# Side-chain changes in a minibinder against an OmpA-like transmembrane domain

The starting design is a 64-residue minibinder of three helices, modelled against the strands of an OmpA-like transmembrane domain protein from Gammaproteobacteria. All structures and effects on binding described here are computed, and none is measured in the laboratory.

Target sequence: MKKTLLATSILMSSASFAGMYLGASAGVAEADQSFLDNSHSFSVTAGYELNDNFALELAYVDLGDMDDNIGAGLTVNIDGLLFSAVGKVPVTQSIDLFAKVGLFAWDARADRDAFGTVLKDDGADAAFGVGASVDVTPNFGLYAQFQQFDIDDDEVQNYSLGAQYMF

Starting design: DEEFLEIIKLLFEILAEAAKNKSKKYAYYVFAAFLKILAAAITKPPEEVLKITKEELKEVLKKQ

The predicted pose of the binder on its target:
């Protein structure tokens, strides 16, 4: 018996989670700078549906390690928290299209092989996304999305696939 | 309805201010508001959650 599972069951029986969802995604991030290669990205998301067509989300997003392609020994990593407003429209009984606009609070670091971390920066910038989701069951869905994150004066595009559980 | 449309208006105002501000401090007020809305959603009916959402977003706009 795991104490964590029992405690979770007790808490959920005393509260309502209707309208909430949790998700995770993995994808490929591409920096706007041509000297950086693509990276593998991931995210975890908590969301709340205000109605059938609109939700709010908070996610942790790791855009991964983008290595240089010019032999400089440079790696750039970006991660952060993303708040999004999400609009959804149904196109079939099981498929929705969605668009997101949001605020990404990011941290970036640049590492050089011989020197370790040579630059750190942080900020907050806009992000947007579009995609489609399919409900596999009433409580489980899959989605594909494109996102663009502004990172100061640069941009990172992210192409991801994810799954979500809808309480 | 009127409450929901005001929420949408507040969200766009917050995003517009965030685009000018670029500060993580302002962004953290937005994140805190979301967590308060989630907490309310666990215990309160949906119509009250809408009112709380509106009020929390108004508070974020005061922080700039």
């Amino acid at each position: 018996m795991k104490k964590t599972l029992l405690a979770t069951s007790i808490l959920m029986s005393s509260a309502s989670f209707a309208g909430m969802y949790l998700g995770a995604s993995a994808g490929v991030a591409e920096a706007d700078q041509s000297f950086l290669d693509n990276s593998h990205s991931f995210s975890v998301t908590a969301g709340y549906e205000l109605n059938d067509n609109f939700a709010l989300e908070l996610a942790y997003v790791d855009l991964g390690d983008m290595d240089d392609n010019i032999g400089a020994g440079l790696t750039v990593n970006i991660d952060g928290l993303l708040f999004s407003a999400v609009g959804k429209v149904p196109v079939t009984q099981s498929i929705d299209l969605f668009a997101k606009v949001g605020l990404f609070a990011w941290d970036a670091r640049a590492d050089r092989d011989a020197f370790g971390t040579v630059l750190k920066d942080d900020g907050a910038d806009a992000a947007f996304g579009v995609g489609a989701s399919v409900d596999v069951t009433p409580n489980f869905g899959l989605y594909a999305q494109f996102q663009q994150f502004d990172i100061d004066d640069d941009e990172v595009q992210n192409y991801s696939l994810g799954a979500q559980y809808m309480f | 309805d009127e409450e929901f449309l005001e929420i949408i208006k507040l969200l766009f105002e917050i995003l517009a201010e965030a685009a000018k501000n670029k500060s993580k401090k302002y962004a953290y007020y937005v994140f805190a508001a979301f967590l308060k809305i989630l907490a309310a959603a666990i215990t309160k009916p949906p119509e009250e959650v809408l009112k709380i959402t509106k009020e929390e977003l108004k508070e974020v706009l005061k922080k700039q």

The binder's first helix lies along target residues Phe54, Leu56, Phe83, Val101 and Leu103. Its second runs from the target's Leu103 and Ala105, across Leu81, Phe83 and Leu58, to Met20 and Tyr48, while the third touches Tyr48 and Leu50. At one edge of this mostly hydrophobic surface, binder Lys22 and Lys24 form salt bridges with target Asp125 and Asp107, respectively.

Each step alters the baseline, the best design so far, and is compared with it.

## 1. I8F

Binder Ile8, in the first helix, rests against target Phe54. Under I8F, the interface is predicted to become weaker. The variant has no reliable placement, so one can only infer that the larger, rigid ring fits poorly here. The baseline stands.

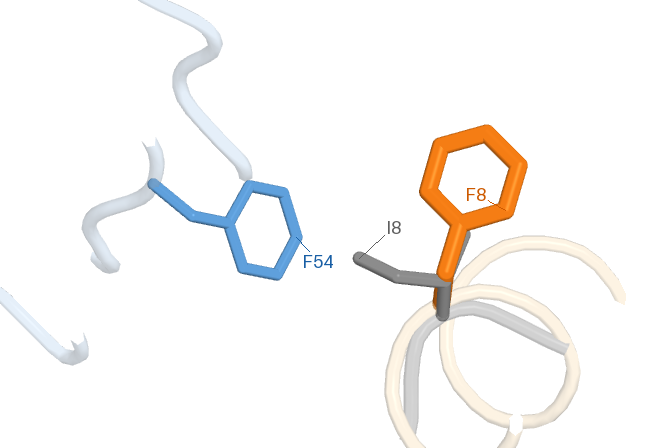
I8F beside target Phe54, with the old side chain gray, the new one orange and target residues blue. Dashes in these pictures mark polar contacts in a single prediction; only those that persist from model to model count as bonds in the text.

## 2. V49P

Binder Val49, in the third helix, contacts target Tyr48. It would seem that V49P leaves predicted affinity far lower, and it is discarded. The binding position becomes uncertain. Proline lacks the amide hydrogen used in helical hydrogen bonds and may distort this segment.

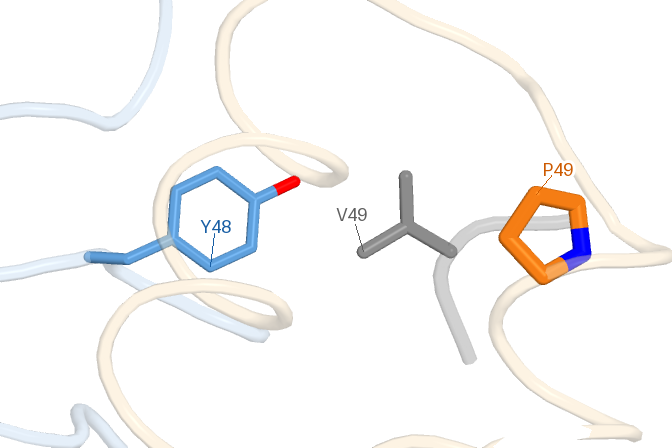
V49P near target Tyr48, with the variant laid onto the earlier design's pose.

## 3. F34M and I42M

In the second helix, binder Phe34 touches target Leu56, Glu57, Leu58 and Phe83. Binder Ile42 touches target Ala15, Phe17 and Met20, and makes a backbone hydrogen bond with Ser16. Together, F34M and I42M probably improve binding, according to the model, and both enter the baseline.

Met34 keeps the same partners, while Met42 retains only Phe17 and Met20. Binder Lys24 gains a hydrogen bond to the backbone of target Trp106, and binder Leu38 reaches target Gly47. Flexible methionines may let the helix settle better, although neither change can be credited alone.

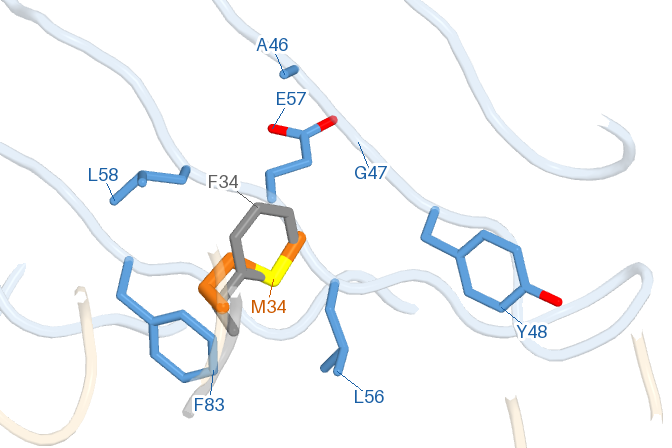
F34M among target residues including Leu56, Glu57, Leu58 and Phe83.

## 4. F4L, L11A, K22L and P46Q

In the first helix, binder Phe4 contacts target Leu50, Asn51 and Phe54, and binder Leu11 contacts target Phe54, Leu56 and Phe83. The binder's loop residue Lys22 pairs with target Asp125, and its third-helix Pro46 grazes target Ala18 and Tyr48. With these changes, the computed interface becomes much weaker, so none is kept.

The model cannot place this variant with confidence. Lost hydrophobic bulk at position 11 and lost charge at 22 are plausible causes, but cannot be separated from the other changes.

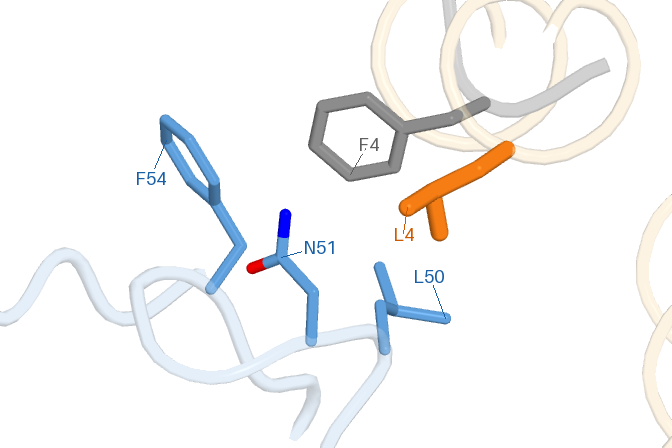
F4L beside target Leu50, Asn51 and Phe54.

## 5. F4I

Binder Phe4, still against target Leu50, Asn51 and Phe54, now changes alone. F4I appears to leave predicted affinity higher and is carried forward. Ile4 touches only Leu50, so the contacts do not explain the gain, but an aromatic ring seems unnecessary here.

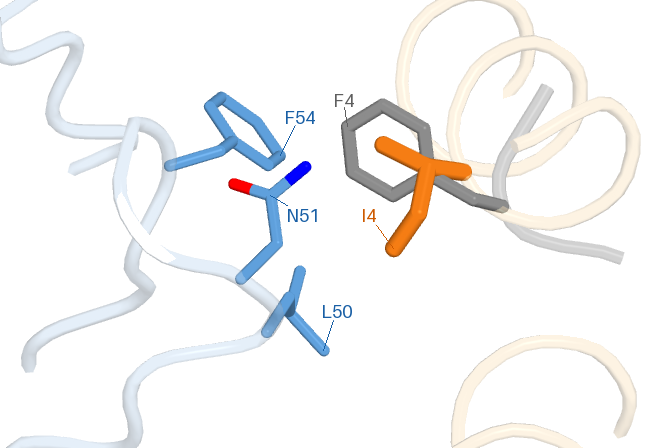
F4I with target Leu50, Asn51 and Phe54.

## 6. D1S, L11V, E17N and L57Y

Binder Leu11 lies against target Phe54, Leu56 and Phe83. The binder's terminal Asp1, first-helix Glu17 and third-helix Leu57 have no consistent target partner. This combination probably improves modelled binding greatly, and it becomes the baseline.

Val11 touches only target Leu56, Ser1 brushes target Asn51, and Asn17 and Tyr57 remain without steady contacts. Binder Leu5, Ile8 and Phe12 gain target Phe54, Leu50 and Val101, respectively, while binder Leu15, Lys24 and Val30 lose target Gly102, Ala105 and Phe83. The smaller valine may let the first helix reseat, though removing two negative charges or adding the tyrosine could also contribute.

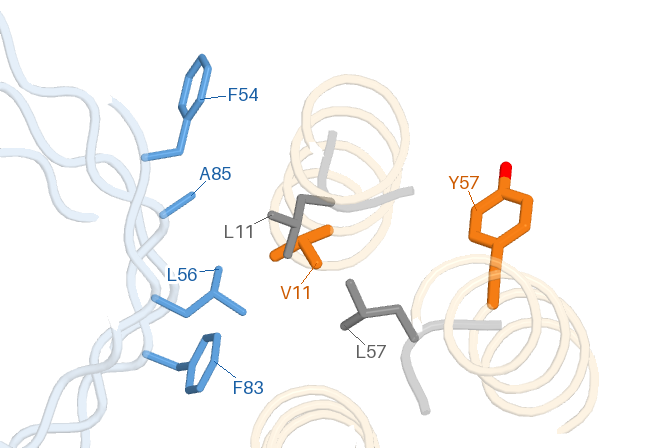
L11V and L57Y, shown with target Phe54, Leu56, Phe83 and Ala85.

## 7. F31L and T43V

In the second helix, binder Phe31 spans target Leu81, Phe83, Leu103 and Ala105, whereas Thr43 makes no lasting contact. Under F31L and T43V, the interface is expected to become far weaker, and the pair is dropped.

Leu31 reaches only Phe83, and Val43 finds no steady partner. Binder Leu15 and Ala27 also lose target Leu103, and binder Tyr28 loses target Ala105. The broad ring probably fills a space that leucine cannot, although T43V may share responsibility.

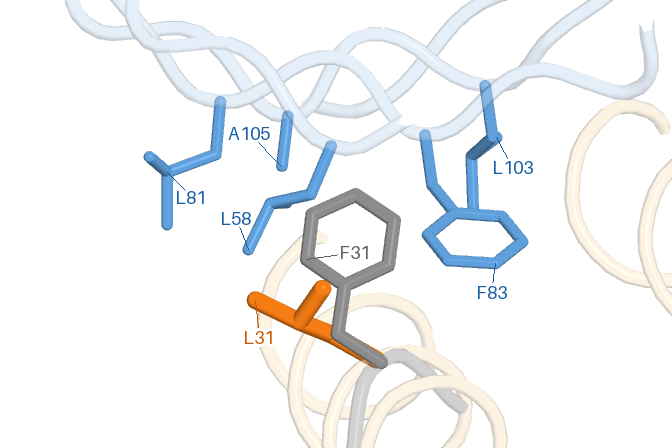
F31L among target Leu58, Leu81, Phe83, Leu103 and Ala105.

## 8. F31L and M42F

Binder Phe31 covers the same patch, and binder Met42 by now rests on target Tyr48. F31L with M42F would seem to leave computed affinity much lower, and the baseline is retained. No dependable arrangement emerges. The recurrence of F31L points toward the missing ring, but phenylalanine may also fit badly at 42.

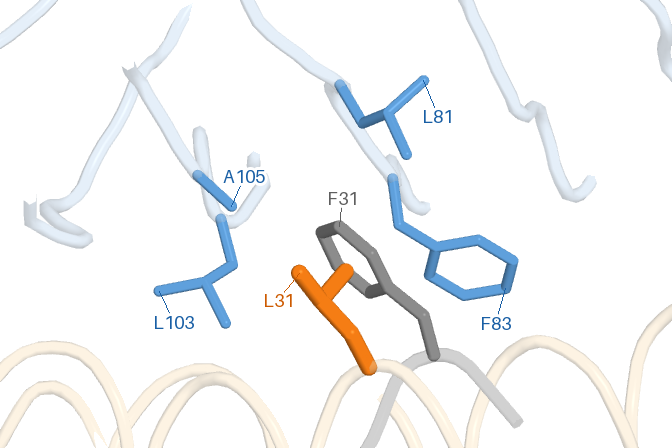
F31L with target Leu81, Phe83, Leu103 and Ala105.

## 9. L5K, L15F, A19D and L38Y

In the first helix, binder Leu5 touches target Phe54, binder Leu15 touches target Phe83 and Leu103, and binder Ala19 touches target Ala126. In the second, binder Leu38 meets target Tyr48 and Leu56. These changes probably impair binding severely in the model and are set aside.

The complex is too uncertain to interpret. Charges at nonpolar contacts and bulkier rings in place of leucines could each be costly, and Asp19 might be repelled by target Asp125.

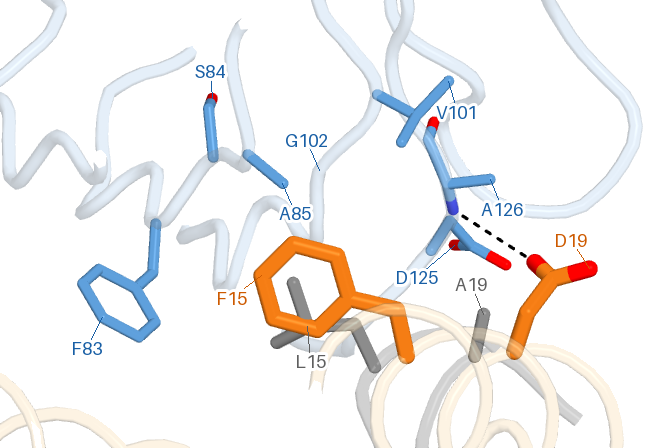
L15F and A19D near target residues including Phe83, Val101, Asp125 and Ala126.

## 10. I8A and M42P

Binder Ile8 contacts target Leu50 and Phe54, and binder Met42 contacts target Tyr48. Under I8A and M42P, the predicted interface becomes far weaker, and neither is adopted. The binder has no well-defined position. Alanine removes hydrophobic surface, while proline may disturb the second helix. Taken with step 1, this suggests that position 8 prefers an intermediate size.

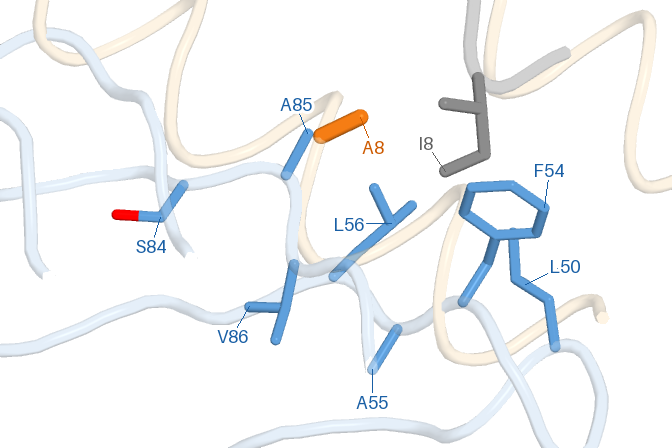
I8A near target Leu50, Phe54 and Leu56, with the variant laid onto the earlier design's pose.

## 11. L35I

Binder Leu35, in the second helix, only skims target Leu58. L35I seems to leave predicted affinity far lower and is rejected. The docking becomes unreliable, which so light a contact does not explain. Isoleucine's branching next to the backbone may suit this helix less well.

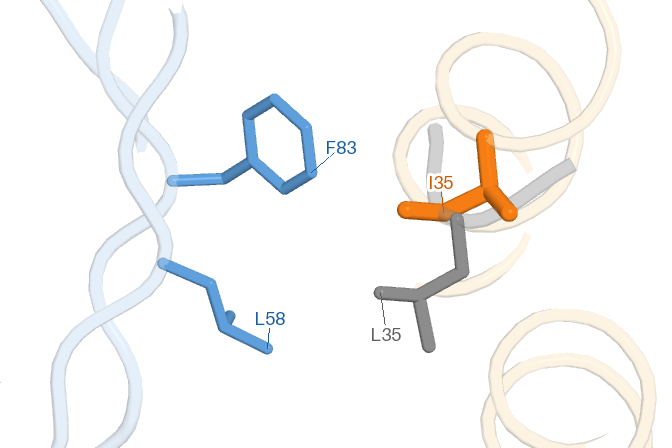
L35I beside target Leu58 and Phe83.

## 12. F31P

Binder Phe31, lying over target Leu81, Phe83, Leu103 and Ala105, changes alone. F31P probably impairs modelled binding greatly, so phenylalanine stays. No trustworthy complex results. Proline both removes the aromatic surface and is likely to bend the helix, and either could account for the loss.

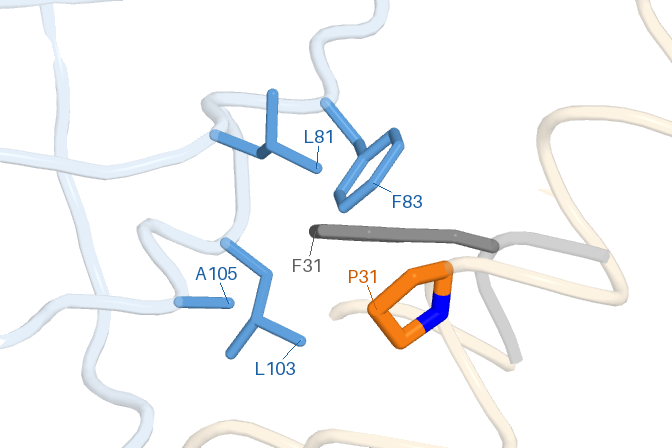
F31P facing target Leu81, Phe83, Leu103 and Ala105.

## 13. I4H, A18S, V30M and F31Q

Binder Ile4 now touches target Leu50, Asn51 and Phe54. Binder Ala18 rests on target Leu103, which binder Val30 just brushes, and Phe31 occupies its usual patch. With these changes, the interface is computed to become much weaker, and the baseline holds.

The placement is again uncertain. Histidine, serine and glutamine bring polar groups to largely hydrophobic sites, a likely penalty that cannot be assigned to any one of them.

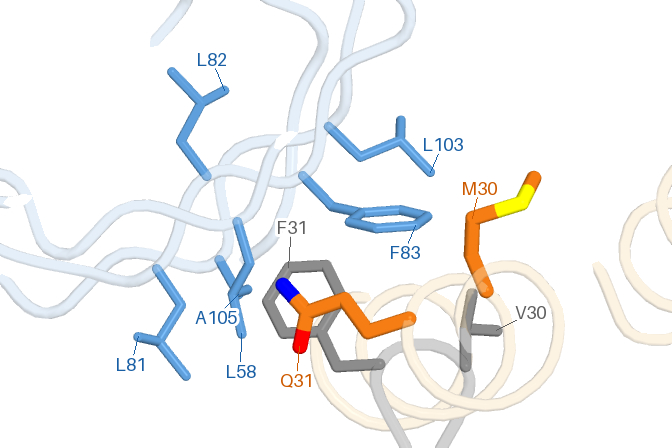
F31Q and V30M near target residues including Leu81, Phe83, Leu103 and Ala105.

## 14. V30I

Binder Val30, in the second helix, makes only marginal contact with target Leu103. It would seem that V30I leaves expected affinity far lower, and it is not retained. Ile30 engages Leu103 more fully, but binder Leu15 loses that same partner. The extra carbon may displace a more useful contact.

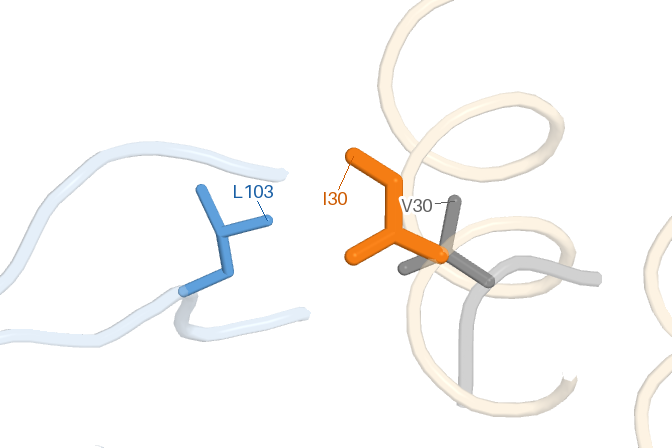
V30I beside target Leu103.

## 15. A19L

Binder Ala19, in the first helix, sits against target Ala126. A19L probably impairs binding substantially in the prediction, so alanine remains.

Leu19 reaches target Leu103, Asp125 and Ala126, and binder Phe12 gains target Ala85. However, binder Leu15 loses both target Phe83 and Leu103. As in step 14, added bulk appears to gain contacts at the expense of Leu15.

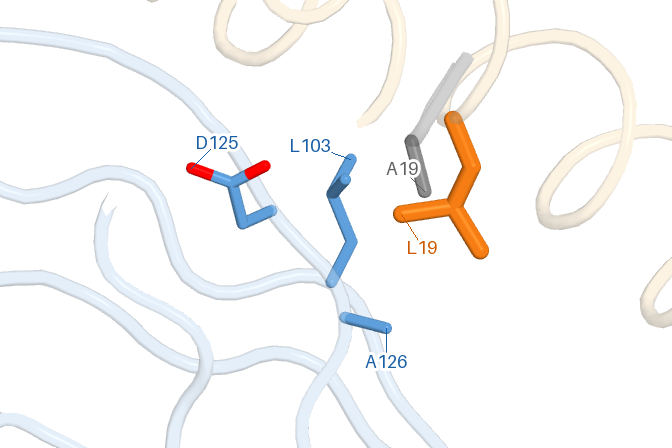
A19L with target Leu103, Asp125 and Ala126.

## 16. A19S and F31G

Binder Ala19 meets target Ala126, and binder Phe31 meets target Leu81, Phe83, Leu103 and Ala105. Under A19S and F31G, the interface is predicted to become far weaker, and both are discarded. The model finds no convincing placement. Glycine removes the side chain and tends to destabilize helices, making it the likelier cause, though the serine is not tested alone.

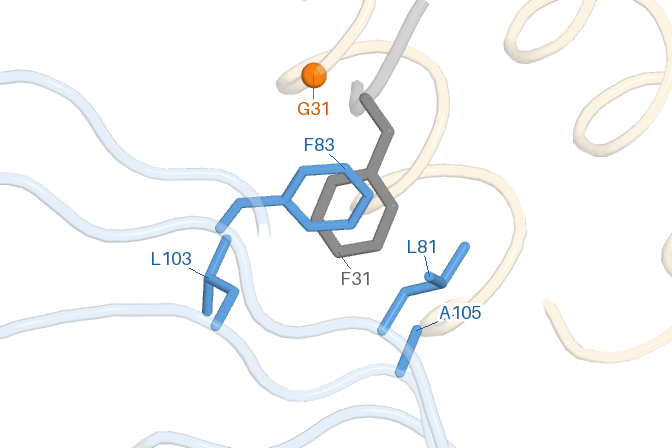
F31G opposite target Leu81, Phe83, Leu103 and Ala105.

## The final design and what the target favors

The best design is the baseline from step 6, carrying D1S, F4I, L11V, E17N, F34M, I42M and L57Y. It is predicted to bind far better than the starting design, with a confidently modelled interface.

Final design: SEEILEIIKLVFEILANAAKNKSKKYAYYVFAAMLKILAAAMTKPPEEVLKITKEEYKEVLKKQ

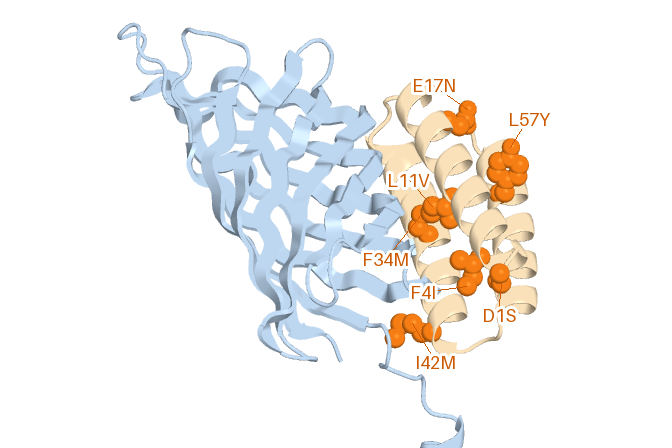
The whole final complex, with the target pale blue, the binder pale orange and side chains that differ from the start as orange spheres.

The predictions favor a hydrophobic face with closely matched side-chain sizes. At its center, binder Phe31 covers target Leu81, Phe83, Leu103 and Ala105. Every variant lacking this ring fares far worse, although only the proline change is tested alone. Beside it, binder Leu15 bridges target Phe83 and Leu103, apparently helped by a small alanine at 19 and a valine at 30.

Along the first helix, the model favors isoleucine at 4 and 8, against target Leu50 and Phe54. Valine at 11, on target Leu56, and methionines at 34 and 42, on target Phe83 and Tyr48, belong to favorable combinations whose parts are not isolated. Binder Leu38 also meets target Tyr48 and Leu56, and leucine is preferred to isoleucine at 35. At the polar edge, binder Lys22 and Lys24 keep their salt bridges to target Asp125 and Asp107, though their separate value is untested.

The predictions argue against proline in the helices and, less directly, against polar or charged groups on the hydrophobic face. They also disfavor extra bulk at positions 8, 19 and 30, even when, as at 19 and 30, it makes more contact with the target.